Student: The target is the phage anti-repressor protein AntB, from Gammaproteobacteria: MDILDREAEKSAIPPQPHIQPQFTAEDIILLCYVQLWMEKAQQLSKQLYPVMRELNSDYYGKLFDLAYETRHITNRTRDTLLREAAKLDPANYTVHRARSMLAQLRARQFEF

The starting binder is a 63-residue minibinder: NLLDKIVEVLEAIREAGRAVLRLFEESRKGGGPDIKKKVKKIRKILDSNKDSFNEIIEDIKKL

Predicted complex (target, then binder):
Amino acid sequence: MDILDREAEKSAIPPQPHIQPQFTAEDIILLCYVQLWMEKAQQLSKQLYPVMRELNSDYYGKLFDLAYETRHITNRTRDTLLREAAKLDPANYTVHRARSMLAQLRARQFEF
Amino acid sequence: NLLDKIVEVLEAIREAGRAVLRLFEESRKGGGPDIKKKVKKIRKILDSNKDSFNEIIEDIKKL
């Protein structure tokens, strides 16, 4: 066992526990909550910006950007997060408690 | 005022969303020690704005 074997062991990653080196189940659920909140914020901004336009508010531009600028971001992160969440053990306490949030995220239906 | 609070919370959520995207970009490139730091940052943004966002949603339901 020399330096070459040590380097091979470091760079030869066995089938990763796919969430352990970078993300725990709690990390994934946290990010899913953020994703849901971003999508709710986009929907809220879509409802508010026409009112701000009528009021000639300086917030019109900010709300328009919040509604639409980040949509390409949230579409990409949504797909990734839903795939990662689907890998989680549904019997895990944190995952089980998040079922309603995950269902809202999958459906893109938000309670307002 | 309420409008200032609404925009402030929405901008914080936008910052969190950008942080999530950067987190996935970094993870795709092989990841590293910065992953845990970025998760902590995202948690702080969520924790700091969670109650305010929920209050805004409840206030809007009254309209």

Where do they meet?

Tutor: The binder's two helices lie along a mostly helical, largely hydrophobic target surface, running from Phe23 past Trp37 to Tyr59, with charged Glu69 alongside. All structures and effects here are computed, not measured. Each mutant is built on the baseline, the best binder so far.

Student: How should G30A/F53L rank against the baseline?

Tutor: Far below it in predicted binding, with no reliable placement on the target. In the baseline, loop residue Gly30 only grazes target Gln22, while Phe53 in the second helix rests against target Trp37, Lys40 and Ala41. Losing the aromatic ring or the loop's flexibility could be responsible.

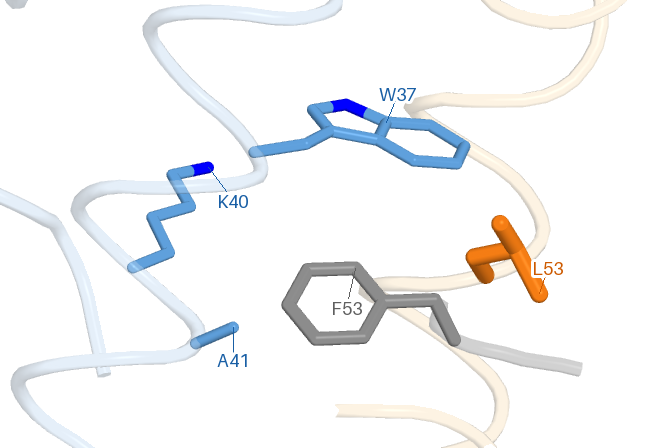
F53L laid onto the earlier pose, with the old side chain gray, the new one orange, and target Trp37, Lys40 and Ala41 blue. Each close-up shows one of several predicted models, with close polar atoms joined by dashes; the discussion ignores those that don't recur across predictions.

Student: True or false: V7I and the baseline bind about equally.

Tutor: False; the mutant is predicted to bind better and becomes the baseline. In the first helix, Ile7 keeps valine's contacts with target Tyr59 and Lys62 and adds Leu63. The extra carbon probably fills spare hydrophobic space.

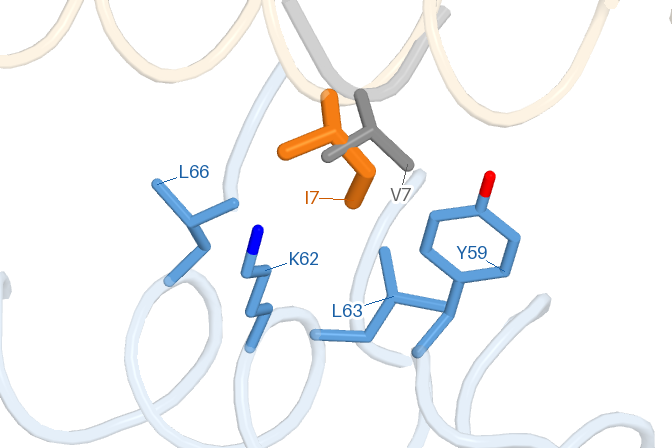
V7I with target Tyr59, Lys62, Leu63 and Leu66.

Student: Is binding lower or higher after G30P?

Tutor: Lower, by prediction. Neither residue holds a steady target contact, so the interface offers no explanation. The loop may need backbone angles that only glycine adopts easily.

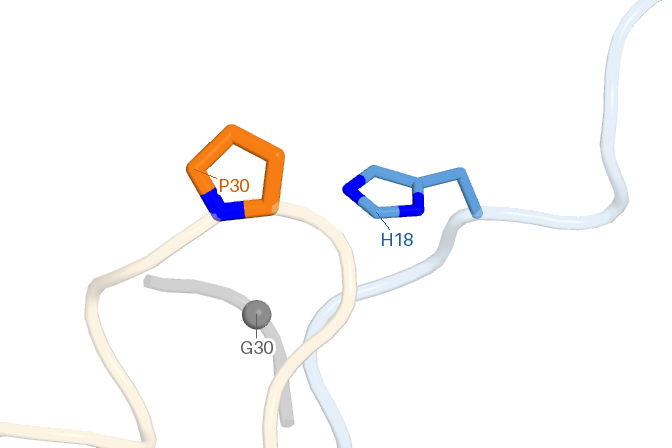
G30P near target His18, with the old binder laid onto the new pose.

Student: What does N1Y/E25W do to the interaction?

Tutor: It greatly loosens the modelled interaction, leaving no trustworthy pose. In the baseline, Asn1 hydrogen-bonds to target Tyr59, and Glu25 forms a salt bridge with target Arg76. Both polar residues give way to bulky rings, and either swap could be at fault.

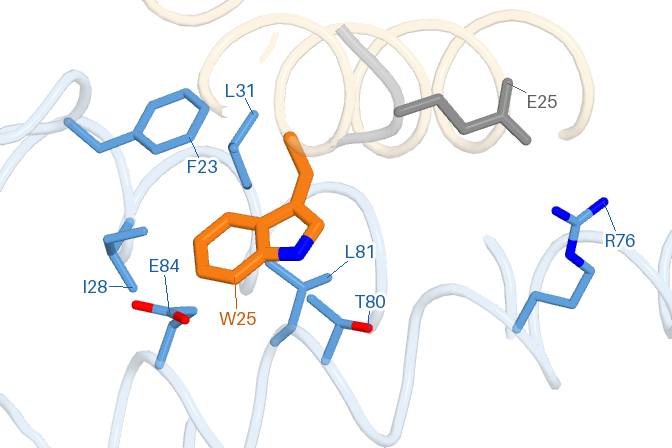
E25W laid onto the earlier pose, near target Arg76, Thr80 and Glu84.

Student: Does K50R lose affinity?

Tutor: Yes, predicted affinity falls. Lys50 in the second helix lies against target Trp37, which arginine hardly reaches. Binder Asn49 picks up that ring, apparently without compensating. Since the charge is unchanged, shape probably matters here.

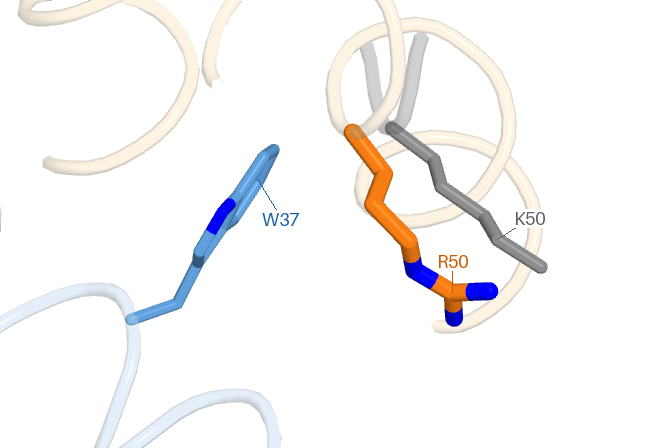
K50R beside target Trp37.

Student: Where does L46M rank?

Tutor: Above the baseline in predicted binding, so it carries forward. Leu46 in the second helix touches target Val34 and Trp37; methionine keeps both and adds Leu30 and Tyr33. Its longer, flexible chain seems to spread better over this hydrophobic patch.

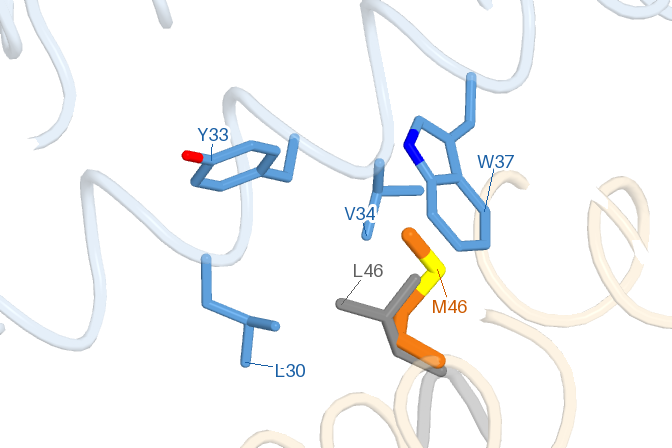
L46M with target Leu30, Tyr33, Val34 and Trp37.

Student: True or false: L3M/K40A binds about as well as the baseline.

Tutor: True, according to the prediction, and the baseline stays. Met3 meets target Met52 and Tyr59 just as leucine does, while binder position 40 has no lasting target contact as either lysine or alanine.

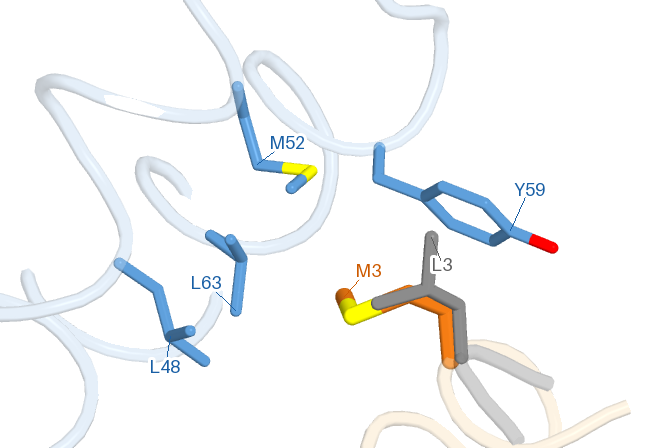
L3M with target Leu48, Met52, Tyr59 and Leu63.

Student: Does binding go down or up with I13H?

Tutor: Predicted binding goes down. Ile13 in the first helix nestles against target Trp37 and Met38, and histidine retains only Trp37. A polar ring is probably a poor match for this greasy spot.

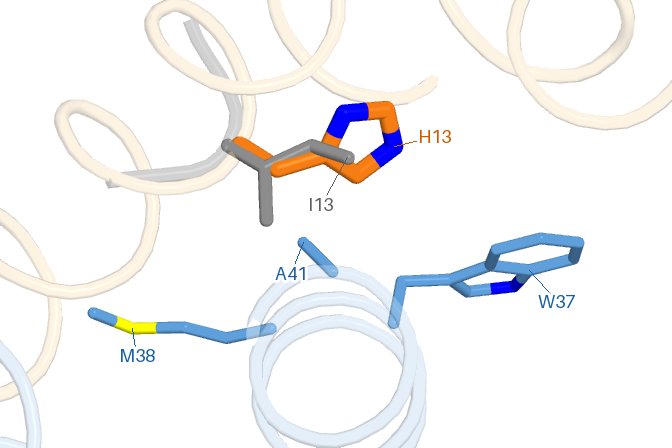
I13H with target Trp37, Met38 and Ala41.

Student: What happens to the interaction with R14Q/I42G?

Tutor: It is predicted to loosen greatly, and the binder adopts a different pose. In the baseline, Arg14 contacts target Leu66 and Thr70, and Ile42 covers target Leu30 and Leu31. Afterward, Gln14 merely brushes target Trp37, and Gly42 target Leu48. Losing a charge, losing hydrophobic bulk or putting glycine in a helix could each contribute.

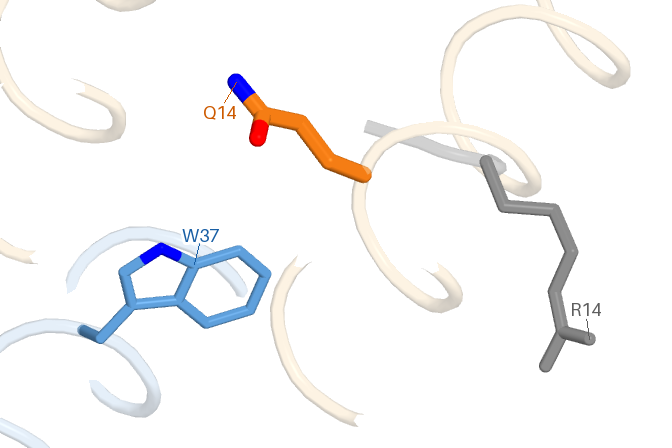
R14Q near target Trp37, with the old binder laid onto the new pose.

Student: Does S27R/I60V cost affinity?

Tutor: No, it gains predicted affinity and becomes the baseline. At the end of the first helix, Arg27 keeps serine's contact with target Phe23 and reaches Pro21. Val60, though smaller than isoleucine, touches target Leu48 as well as Leu44. Binder Leu2 and Ile6 also reach Leu48, suggesting that this end settles differently. Neither mutation can be credited alone.

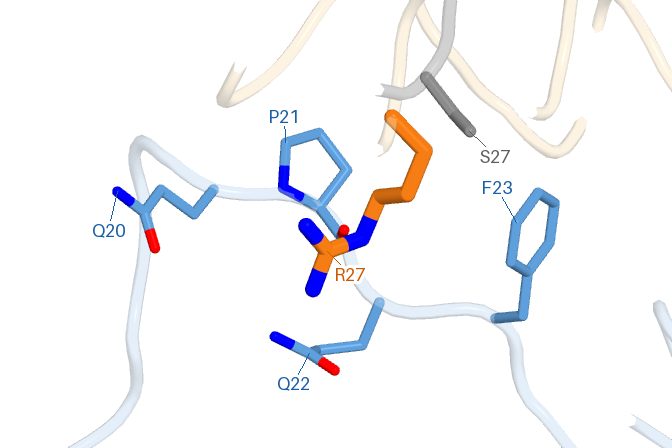
S27R with target Gln20, Pro21, Gln22 and Phe23.

Student: How does I13W/R27M rank?

Tutor: Far below the baseline in computed binding. Trp13 keeps target Trp37 but trades Met38 and Thr70 for Val34. Met27 keeps target Phe23 and trades Pro21 for Gln20, adding a backbone hydrogen bond. Binder Arg14 also loses its salt bridge to target Glu69. As with histidine, a ring may fit poorly at 13, though Met27 could share the blame.

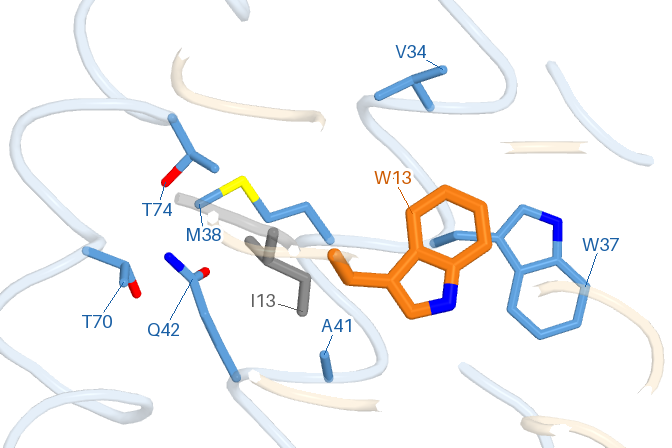
I13W with target Val34, Trp37, Met38 and Thr70.

Student: True or false: M46L/V60L and the baseline bind about equally.

Tutor: False; the mutant is predicted to bind far worse. Leu60 keeps target Leu44 but loses Leu48, as do binder Leu2 and Ile6. Leu46 still touches target Val34 and Trp37 and even adds Tyr33, so its contacts explain little. The earlier preference for methionine at 46 suggests that both mutations may contribute.

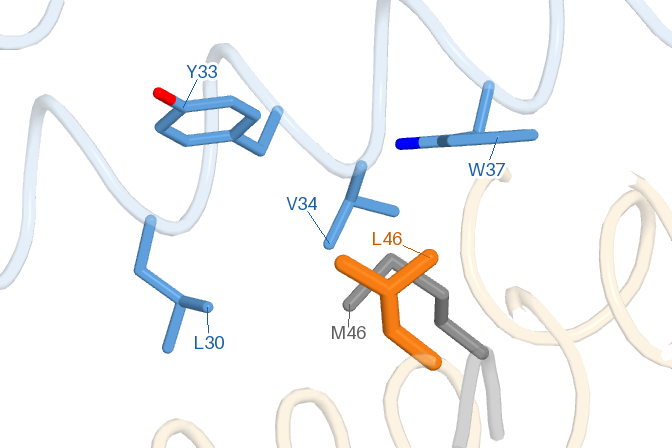
M46L with target Leu30, Tyr33, Val34 and Trp37.

Student: Is binding lower or higher after L21I/I35M?

Tutor: Higher, by prediction, making this the baseline. In the first helix, Ile21 keeps target Thr77 and exchanges Arg76 for Ile73, a more natural hydrophobic partner. In the second, Met35 touches target Pro21 and Phe23 as isoleucine does. Contacts shift elsewhere too, so the source of the gain is uncertain.

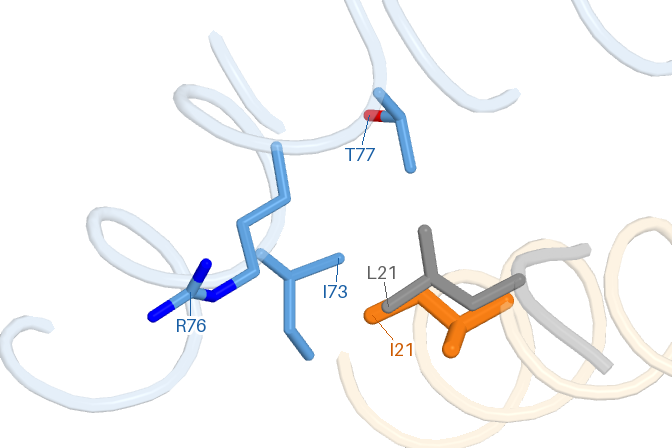
L21I with target Ile73, Arg76 and Thr77.

Student: What does F24Y do to the interaction?

Tutor: It greatly loosens the predicted interaction. Phe24 in the first helix sits among target Phe23, Leu31, Thr80 and Leu81. Tyrosine keeps them all and adds Glu84, but its hydroxyl may be costly to bury or may push the helix aside. At the far end, binder Asp4, Ile6 and Ile7 lose contacts.

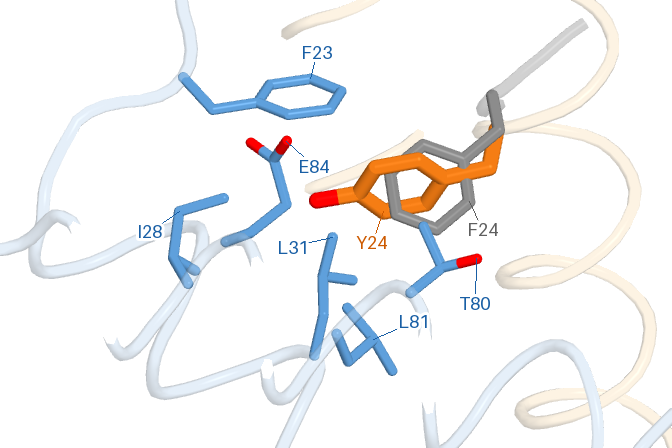
F24Y with target Phe23, Leu31, Thr80, Leu81 and Glu84.

Student: Does R18T lose affinity?

Tutor: Yes, predicted affinity drops. Arg18 in the first helix forms a salt bridge with target Glu69. Threonine, short and neutral, cannot do so and only skims target Ile73, which probably explains the loss.

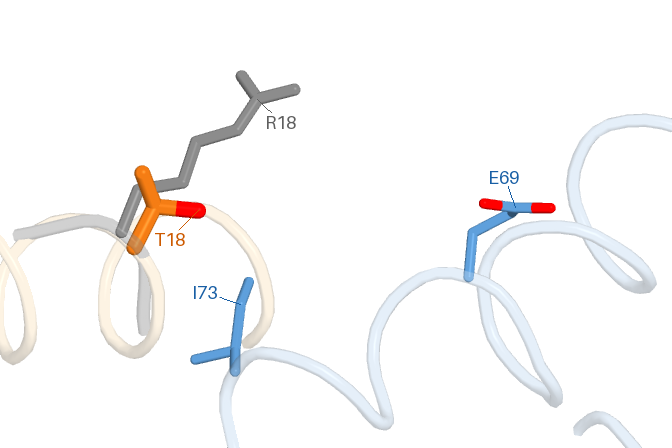
R18T with target Glu69 and Ile73.

Student: Where does I42M rank?

Tutor: Far below the baseline in modelled binding. Ile42 in the second helix covers target Leu30 and Leu31; methionine keeps Leu31 but swaps Leu30 for Val34. Distant binder Ile7 also loses target Met52, Lys62 and Leu66, suggesting that a poor local fit shifts the whole binder.

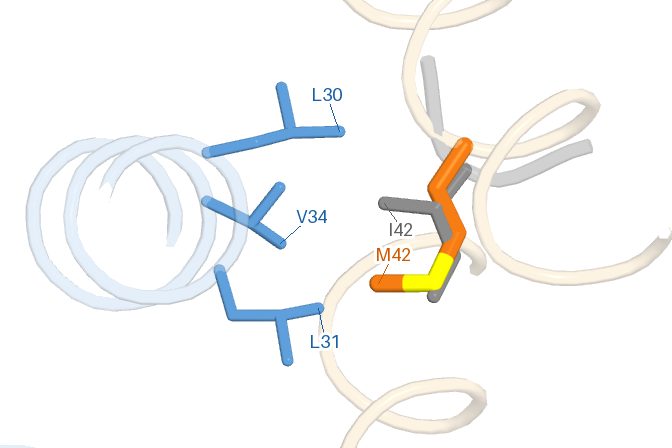
I42M with target Leu30, Leu31 and Val34.

Student: Which design is best overall?

Tutor: The one combining V7I/L21I/S27R/I35M/L46M/I60V, predicted to bind far better than the start, with a confidently modelled interface: NLLDKIIEVLEAIREAGRAVIRLFEERRKGGGPDMKKKVKKIRKIMDSNKDSFNEIIEDVKKL

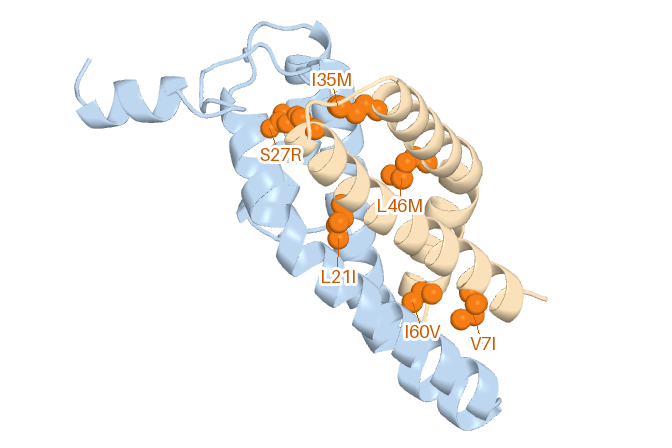
The final complex, with the target pale blue, the binder pale orange, and side chains that differ from the start as orange spheres.

Student: So what does this target want from a binder?

Tutor: The predictions favor closely fitted hydrophobic side chains on both helices. The clearest cases are binder Ile7 against target Tyr59 and Lys62, Ile13 against Trp37 and Met38, and Phe24 against Phe23, Leu31 and Leu81. On the second helix, branched Ile42 suits target Leu30 and Leu31, and flexible Met46 spans the patch from Leu30 to Trp37.

They also favor a long, positive side chain at binder position 18 for target Glu69, which binder Arg14 pairs with too, and lysine at 50 against target Trp37. Binder Ile21, Arg27, Met35 and Val60 are supported only in pairs, as is keeping Phe53. Arg27 forms a salt bridge with target Glu84 in the final model.

They disfavor rings at binder position 13, a hydroxyl on the ring at 24, proline at 30, methionine at 42 and arginine at 50. Extra contacts alone are no guide: side chains that look very similar can differ sharply in predicted binding.